Shaping a nanobody against a gamma-butyrobetaine hydroxylase-like domain

The target is a protein from Candidatus Lambdaproteobacteria that contains a gamma-butyrobetaine hydroxylase-like N-terminal domain. The site spans several strands and neighboring loops, including the end of the chain, and mixes aromatic and charged side chains.

Target sequence: MARMPLQFRTKEVFYDGKVNILYQDGTLARFEYFSLRCACVCASCVDEVSGEKILDDSKVAKDIHPLDSAYVGNYGLRIHWSDGHDTGIYNFRWLRESFPHESEKVN

Starting nanobody: DVQLQESGGGSVQAGGSLTLSCTASGLVYRIVFMGWYRQAPGKERELIATILSSGIIIYKDSVQGRFIITRDNTGDNTKSTVTLQMNRLKPEDTAVYYCNTLQRGSFFPTWGQGTRVTVSS

Here is the predicted structure of the unmutated complex.
Amino acid sequence: MARMPLQFRTKEVFYDGKVNILYQDGTLARFEYFSLRCACVCASCVDEVSGEKILDDSKVAKDIHPLDSAYVGNYGLRIHWSDGHDTGIYNFRWLRESFPHESEKVN
Amino acid sequence: DVQLQESGGGSVQAGGSLTLSCTASGLVYRIVFMGWYRQAPGKERELIATILSSGIIIYKDSVQGRFIITRDNTGDNTKSTVTLQMNRLKPEDTAVYYCNTLQRGSFFPTWGQGTRVTVSS
């Protein structure tokens, strides 16, 4: 069984006012709290049948921020948001491949 | 709470060196990371170097090999000092440099006041 490529495996997650994900290939990806909260794909935020967004971004507080977080296996991150929302999992590969973010190579 | 005191900025010619220092005092045992960020006029604040509690040190790629971050704790754990040695400075390194730190349980860092670094050609 092949291991996940280094570009999708994480080395560290840390918070400095943004969510920072350091991938094992030396890329640091930085995600805005507001943008991540608005991108939640759980059943409360996205209709599971149609795939249409349910969450109204205008109702997410501009100062939204994490209260807690946890790894889900080695593939994702669950965030408990300051609005009480905690049902979404952010897949590390999806975040890198499909979600807009700042990235840079670091050492 | 943790308080930060920065020092060491100034002006140098290209190719020169500067050392920045940042001392944290207060509840230093709760520190998760200490690091340096910079902001040039009209640009967003960017990570330059940080030391995480896991032991990982991160450098922005463009400063790797020129900048060296180190941390020194006192034996009584009432102060923690992080130092950024900046060598072979270039005009594009001109910015305000901010020390920051994150306490355990927080998702927002404490920032220093900022220290101006100017590198002339």

Residues are numbered sequentially along each chain, without an antibody scheme. All structures and binding effects here are computed, and none is measured.

At the start, the nanobody's CDR2 loop covers target E12 and F14, while CDR3 reaches target Y15, D16 and the stretch from H65 to D68. Each step makes replacements in the nanobody and compares the result with the incumbent, the best design so far.

1. What do Y59L in CDR2 and P109H in CDR3 do? The variant is predicted to bind much more weakly. Binder Y59 only grazes the target's tail, while P109 rests against target D16. Histidine is larger than proline and frees the backbone, which may unsettle the loop, but no reliable pose emerges to show it.

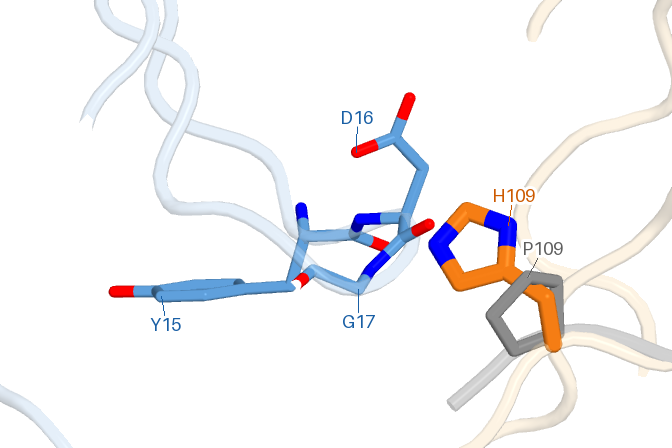
P109H is overlaid on the earlier pose near target Y15, D16 and G17, with the old side chain gray, the new one orange and target residues blue. The close-ups each come from a single predicted structure, whose polar contacts are dashed; the discussion ignores those that don't recur across predictions.

2. How do S54I, I57M and L102R fare? Predicted binding is far worse. Isoleucine cannot make the hydrogen bond that binder S54 gives to target E12, and arginine puts a long, charged side chain near target Y15. Binder I57 has little contact to lose. With the variant's placement uncertain, these remain possible causes.

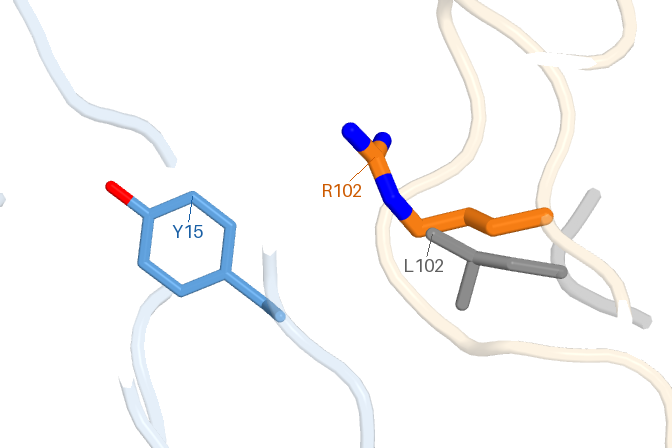
L102R is shown beside target Y15.

3. What comes of F33V, I57D and F107S? This design is predicted to bind far more weakly, with no dependable pose. Binder F33 lies against target F14, Y15 and D16, and binder F107 against target Y15, P66, L67 and D68. Shrinking both probably removes much of the buried surface, though the new charge at 57 may also matter.

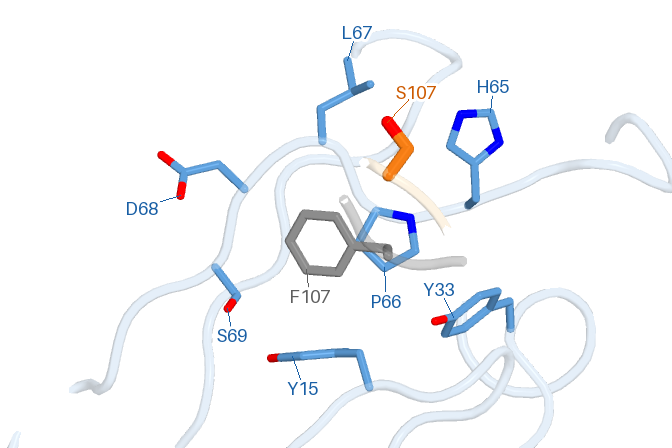
F107S is overlaid on the earlier pose among target Y15, Y33 and H65 through S69.

4. What about Y29S in CDR1, with F107Y and F108L in CDR3? The trio is predicted to bind more tightly and becomes the incumbent. Binder Y107 keeps the phenylalanine's packing and adds hydrogen bonding to the side chain and backbone of target S69. Binder L108 stays on target H65 but leaves target Y33, and position 29 has no lasting contact either way. The replacements' separate shares are unknown.

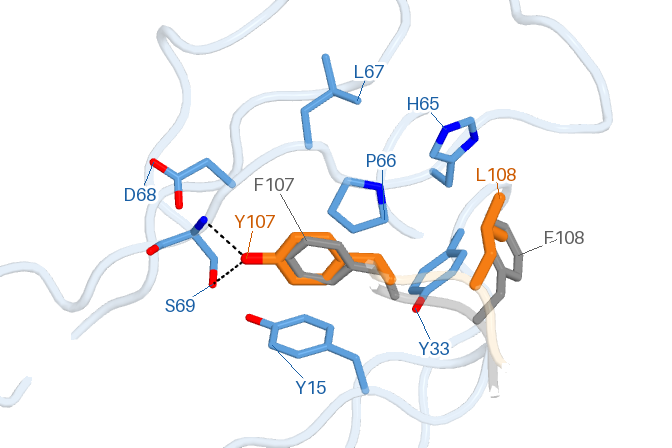
F107Y and F108L are shown with target Y15, Y33 and H65 through S69.

5. Where do S53Q, I56H and P109N lead? Predicted binding is about the same, so the incumbent stays. The nanobody docks differently, however. Position 56 leaves target K11 and L22, binder Q53 hydrogen-bonds to target D57, and binder N109 to target W94 and the backbone of target S98. The tie therefore says little about how these residues suit the original site.

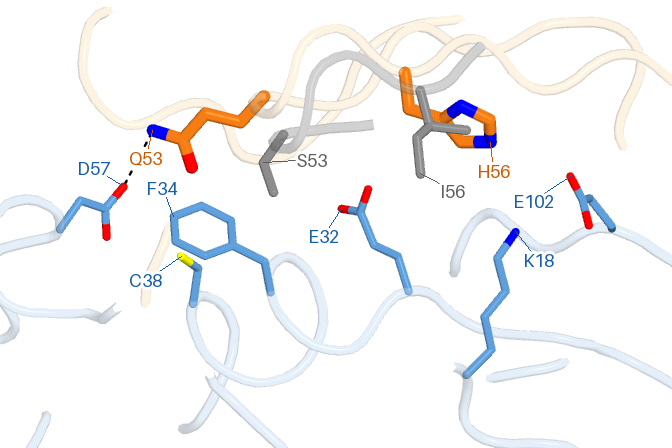
I56H and S53Q are shown near target K18, E32, D57 and E102, with the old binder overlaid on the new pose.

6. What happens with F33L in CDR1 and Q103E in CDR3? The pair is predicted to bind better and is carried forward. Where the incumbent's F33 meets target Y15 and D16, leucine meets target F14 and D16. Binder T50 also settles against target F14, so the smaller residue may allow a closer fit around that ring, although hydrogen bonds to target E12 and N107 disappear. Position 103 has no regular contact, but an indirect contribution is possible.

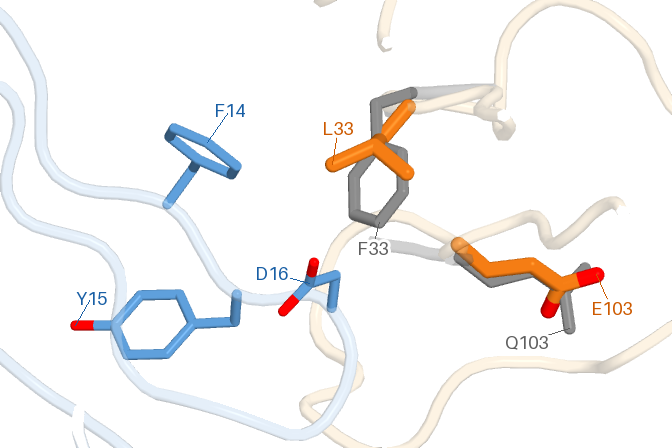
F33L and Q103E are shown with target F14, Y15 and D16.

7. How does the design take S54H, I56N and L108T? It is predicted to bind worse. Binder N56 and T108 only brush target E12 and H65, where isoleucine and leucine sit snugly, and binder H54 loses an already faint contact with target E12. The more polar residues at 56 and 108 seem to cover these surfaces less well.

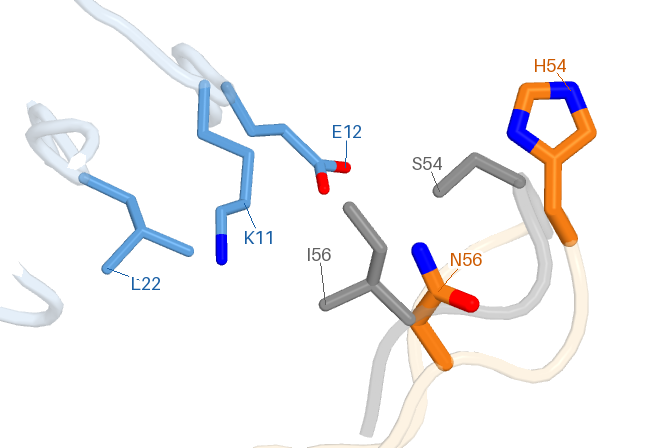
I56N and S54H are shown near target K11, E12 and L22.

8. What is the effect of I57K, L102F and L108F? Binding is predicted to be much weaker, and the pose is unresolved. Rings replace the leucines that meet target Y15 and H65, and a positive charge appears near the target's tail. The starting design accommodates F108, so crowding at 102 or the lysine may be the likelier trouble.

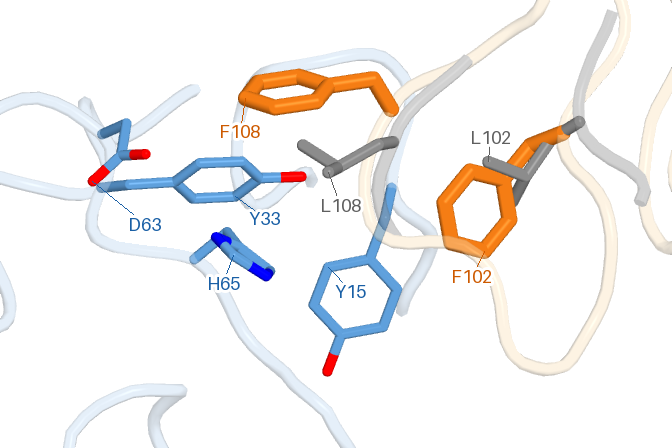
L102F and L108F are shown near target Y15, Y33, D63 and H65.

9. How do L52D, I58G and N100W work out? The result is predicted to bind far worse, with no trustworthy placement. Binder L52 and I58 both cover target F14. Aspartate brings a negative charge near target E12, glycine removes a side chain entirely, and tryptophan adds bulk near target D16. Any of these could disrupt the interface.

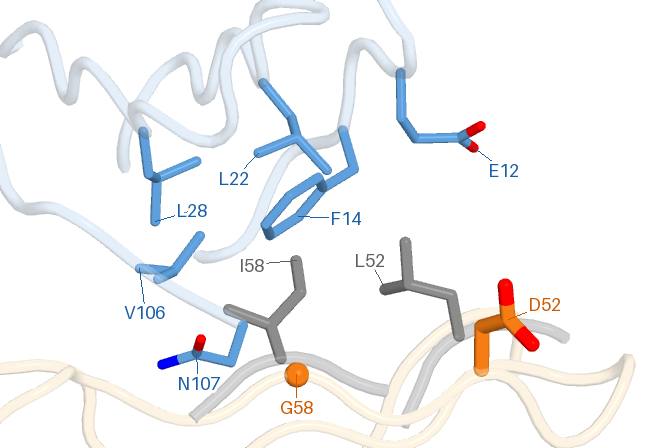
I58G and L52D are overlaid on the earlier pose near target E12, F14, L22 and V106.

10. What follows from L108Y and P109T, neighbors in CDR3? Together they are predicted to bind much more weakly. In the incumbent, leucine meets target H65 and proline fits against target D16 and G17. A bulkier residue beside a looser backbone may reshape the loop, but the variant's pose is too uncertain to tell.

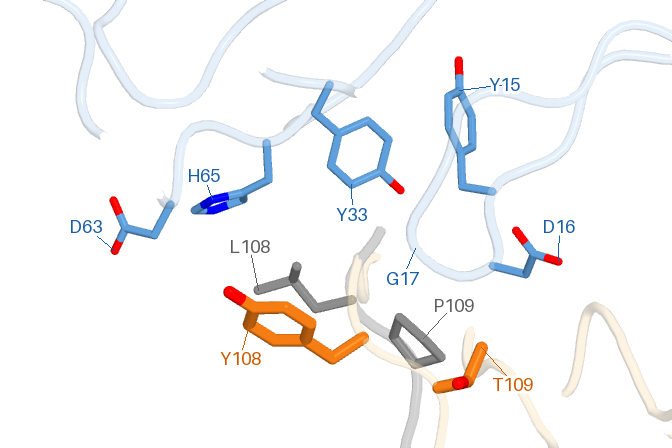
P109T and L108Y are shown near target Y15, D16, G17, Y33 and H65.

11. What do R104K, Y107F and P109V bring? Predicted binding is again far weaker. Binder F107 keeps most of the ring's packing but loses target S69, V109 holds target D16 but not G17, and binder L102 slips off target Y15. Position 104 stays clear of the target. Both the lost hydroxyl and the lost proline are plausible causes.

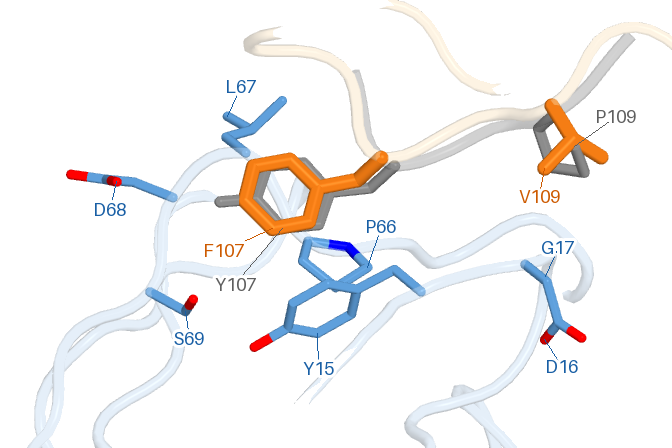
Y107F and P109V are shown with target Y15, D16, G17 and P66 through S69.

12. And Y107F alongside I31L and V32T in CDR1? This combination is predicted to bind more tightly and takes over as incumbent. Binder F107 gives up the hydrogen bonds to target S69 yet still lies against it, and binder S54 regains its bond to target E12. Neither CDR1 residue has a lasting contact, so the gain is not clearly explained. The hydroxyl appears dispensable, which shifts suspicion in step 11 toward the other replacements.

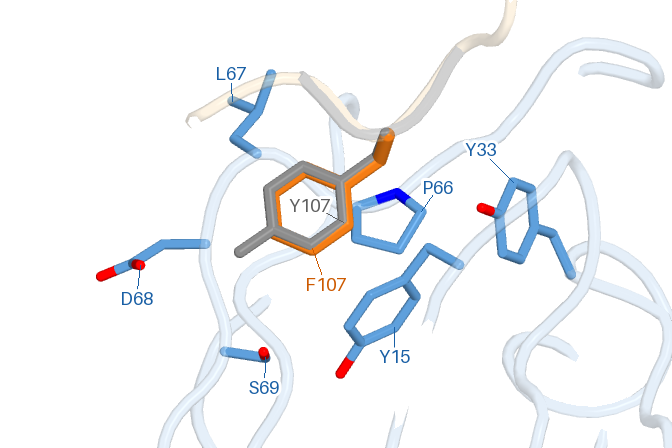
Y107F is shown among target Y15, Y33 and P66 through S69.

13. How do L102D, F107L and L108A, all in CDR3, perform? They are predicted to bind much worse. Aspartate hardly reaches target Y15, and alanine loses target H65. Binder L107 retains much of the packing but drops target S69 and the backbone hydrogen bond to target Y33. The loop probably loses too much nonpolar contact at once.

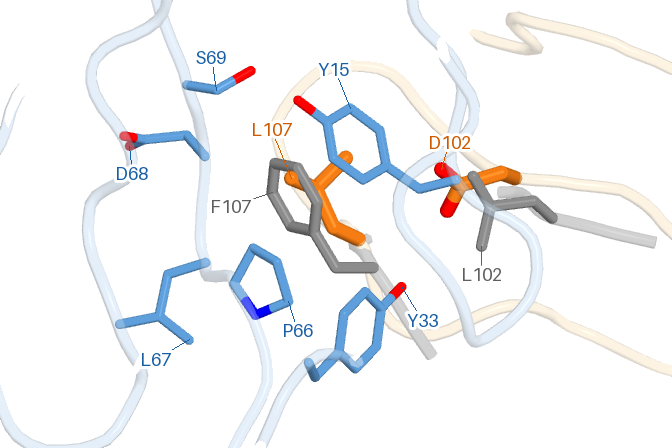
F107L and L102D are shown with target Y15, Y33 and P66 through S69.

14. What changes with I56V and P109L? Far weaker binding is predicted. The shorter valine trades target K11 and E12 for target L22, while binder L109 loses target G17. Framework Y37 also stops packing against target D16. Both replacements are hydrophobic, which suggests that shape matters here as well as chemistry.

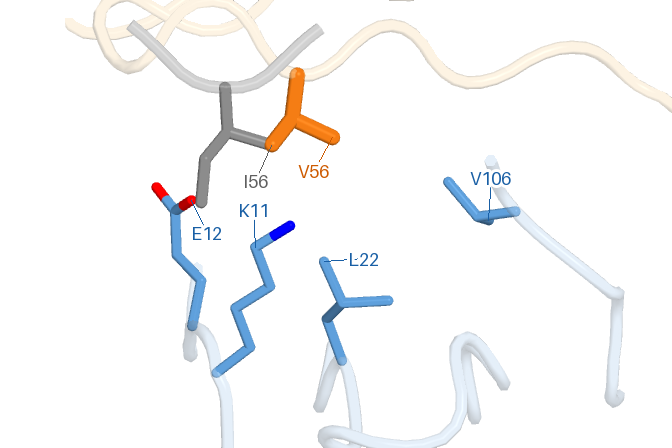
I56V is shown near target K11, E12, L22 and V106.

15. What is the outcome of L33K, I58L and P109T? The variant is predicted to bind far more weakly. Binder K33 still touches target F14 but brings a charge to a largely nonpolar cluster, and binder T50 leaves that ring. Binder L58 keeps target F14 and swaps target V106 for L22, while binder T109 loses target G17. The cost may be spread across these changes.

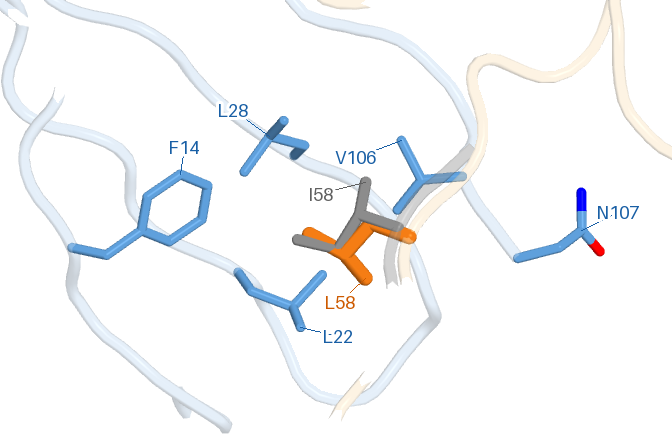
I58L is shown near target F14, L22, L28, V106 and N107.

16. How do I57A, Y59E and F107Y compare? They are predicted to bind worse than the incumbent. Binder Y107 restores hydrogen bonding to target S69, but positions 57 and 59 lose some of theirs to target N107, and binder S54 lets go of target E12. The hydroxyl apparently cannot offset a loosened CDR2.

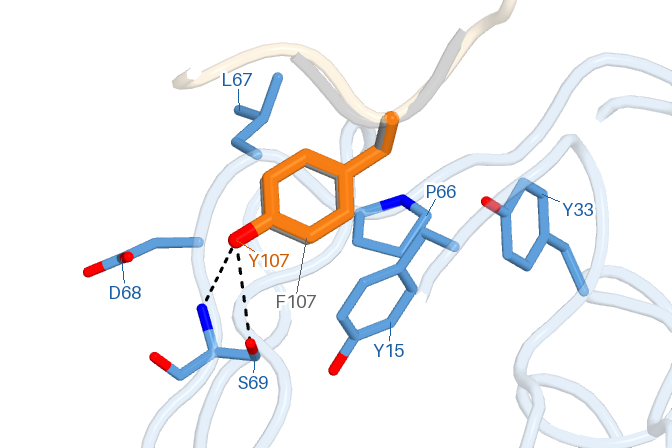
F107Y is shown among target Y15, Y33 and P66 through S69.

The best design comes from step 12. It carries Y29S, I31L, V32T, F33L, Q103E and F108L, with position 107 back at phenylalanine. It has a confidently modelled interface and is predicted to bind far more tightly than the start.

Final nanobody: DVQLQESGGGSVQAGGSLTLSCTASGLVSRLTLMGWYRQAPGKERELIATILSSGIIIYKDSVQGRFIITRDNTGDNTKSTVTLQMNRLKPEDTAVYYCNTLERGSFLPTWGQGTRVTVSS

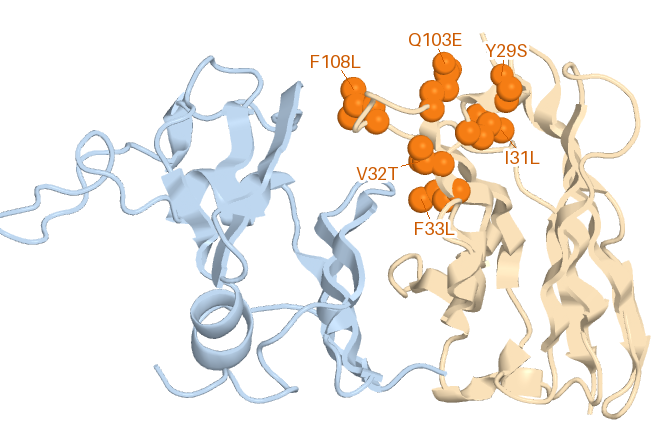
The final complex shows the target in pale blue and the binder in pale orange, with side chains that differ from the start as orange spheres.

What does this target want from a binder? Every step combines replacements, so the preferences are inferred. The predictions favor nonpolar cover for target F14 from binder L33, L52 and I58, supported by T50. Beside that cluster, they favor isoleucine at 56 against target K11 and E12, and a small hydrogen-bond donor, serine, at 54.

In CDR3 they favor an aromatic ring at 107, phenylalanine or tyrosine, against target Y15 and P66 through S69. Leucines suit 102 and 108, facing target Y15 and H65, and proline suits 109, against target D16 and G17. Polar contacts complete the modelled interface: binder Y37 and N100 hydrogen-bond to target D16, I57 and Y59 to target N107, and K60 forms a salt bridge with target E104.

The predictions disfavor charges at 33, 52, 57 and 102, small side chains at 58, 107 and 108, and replacing P109, which never accompanies a gain.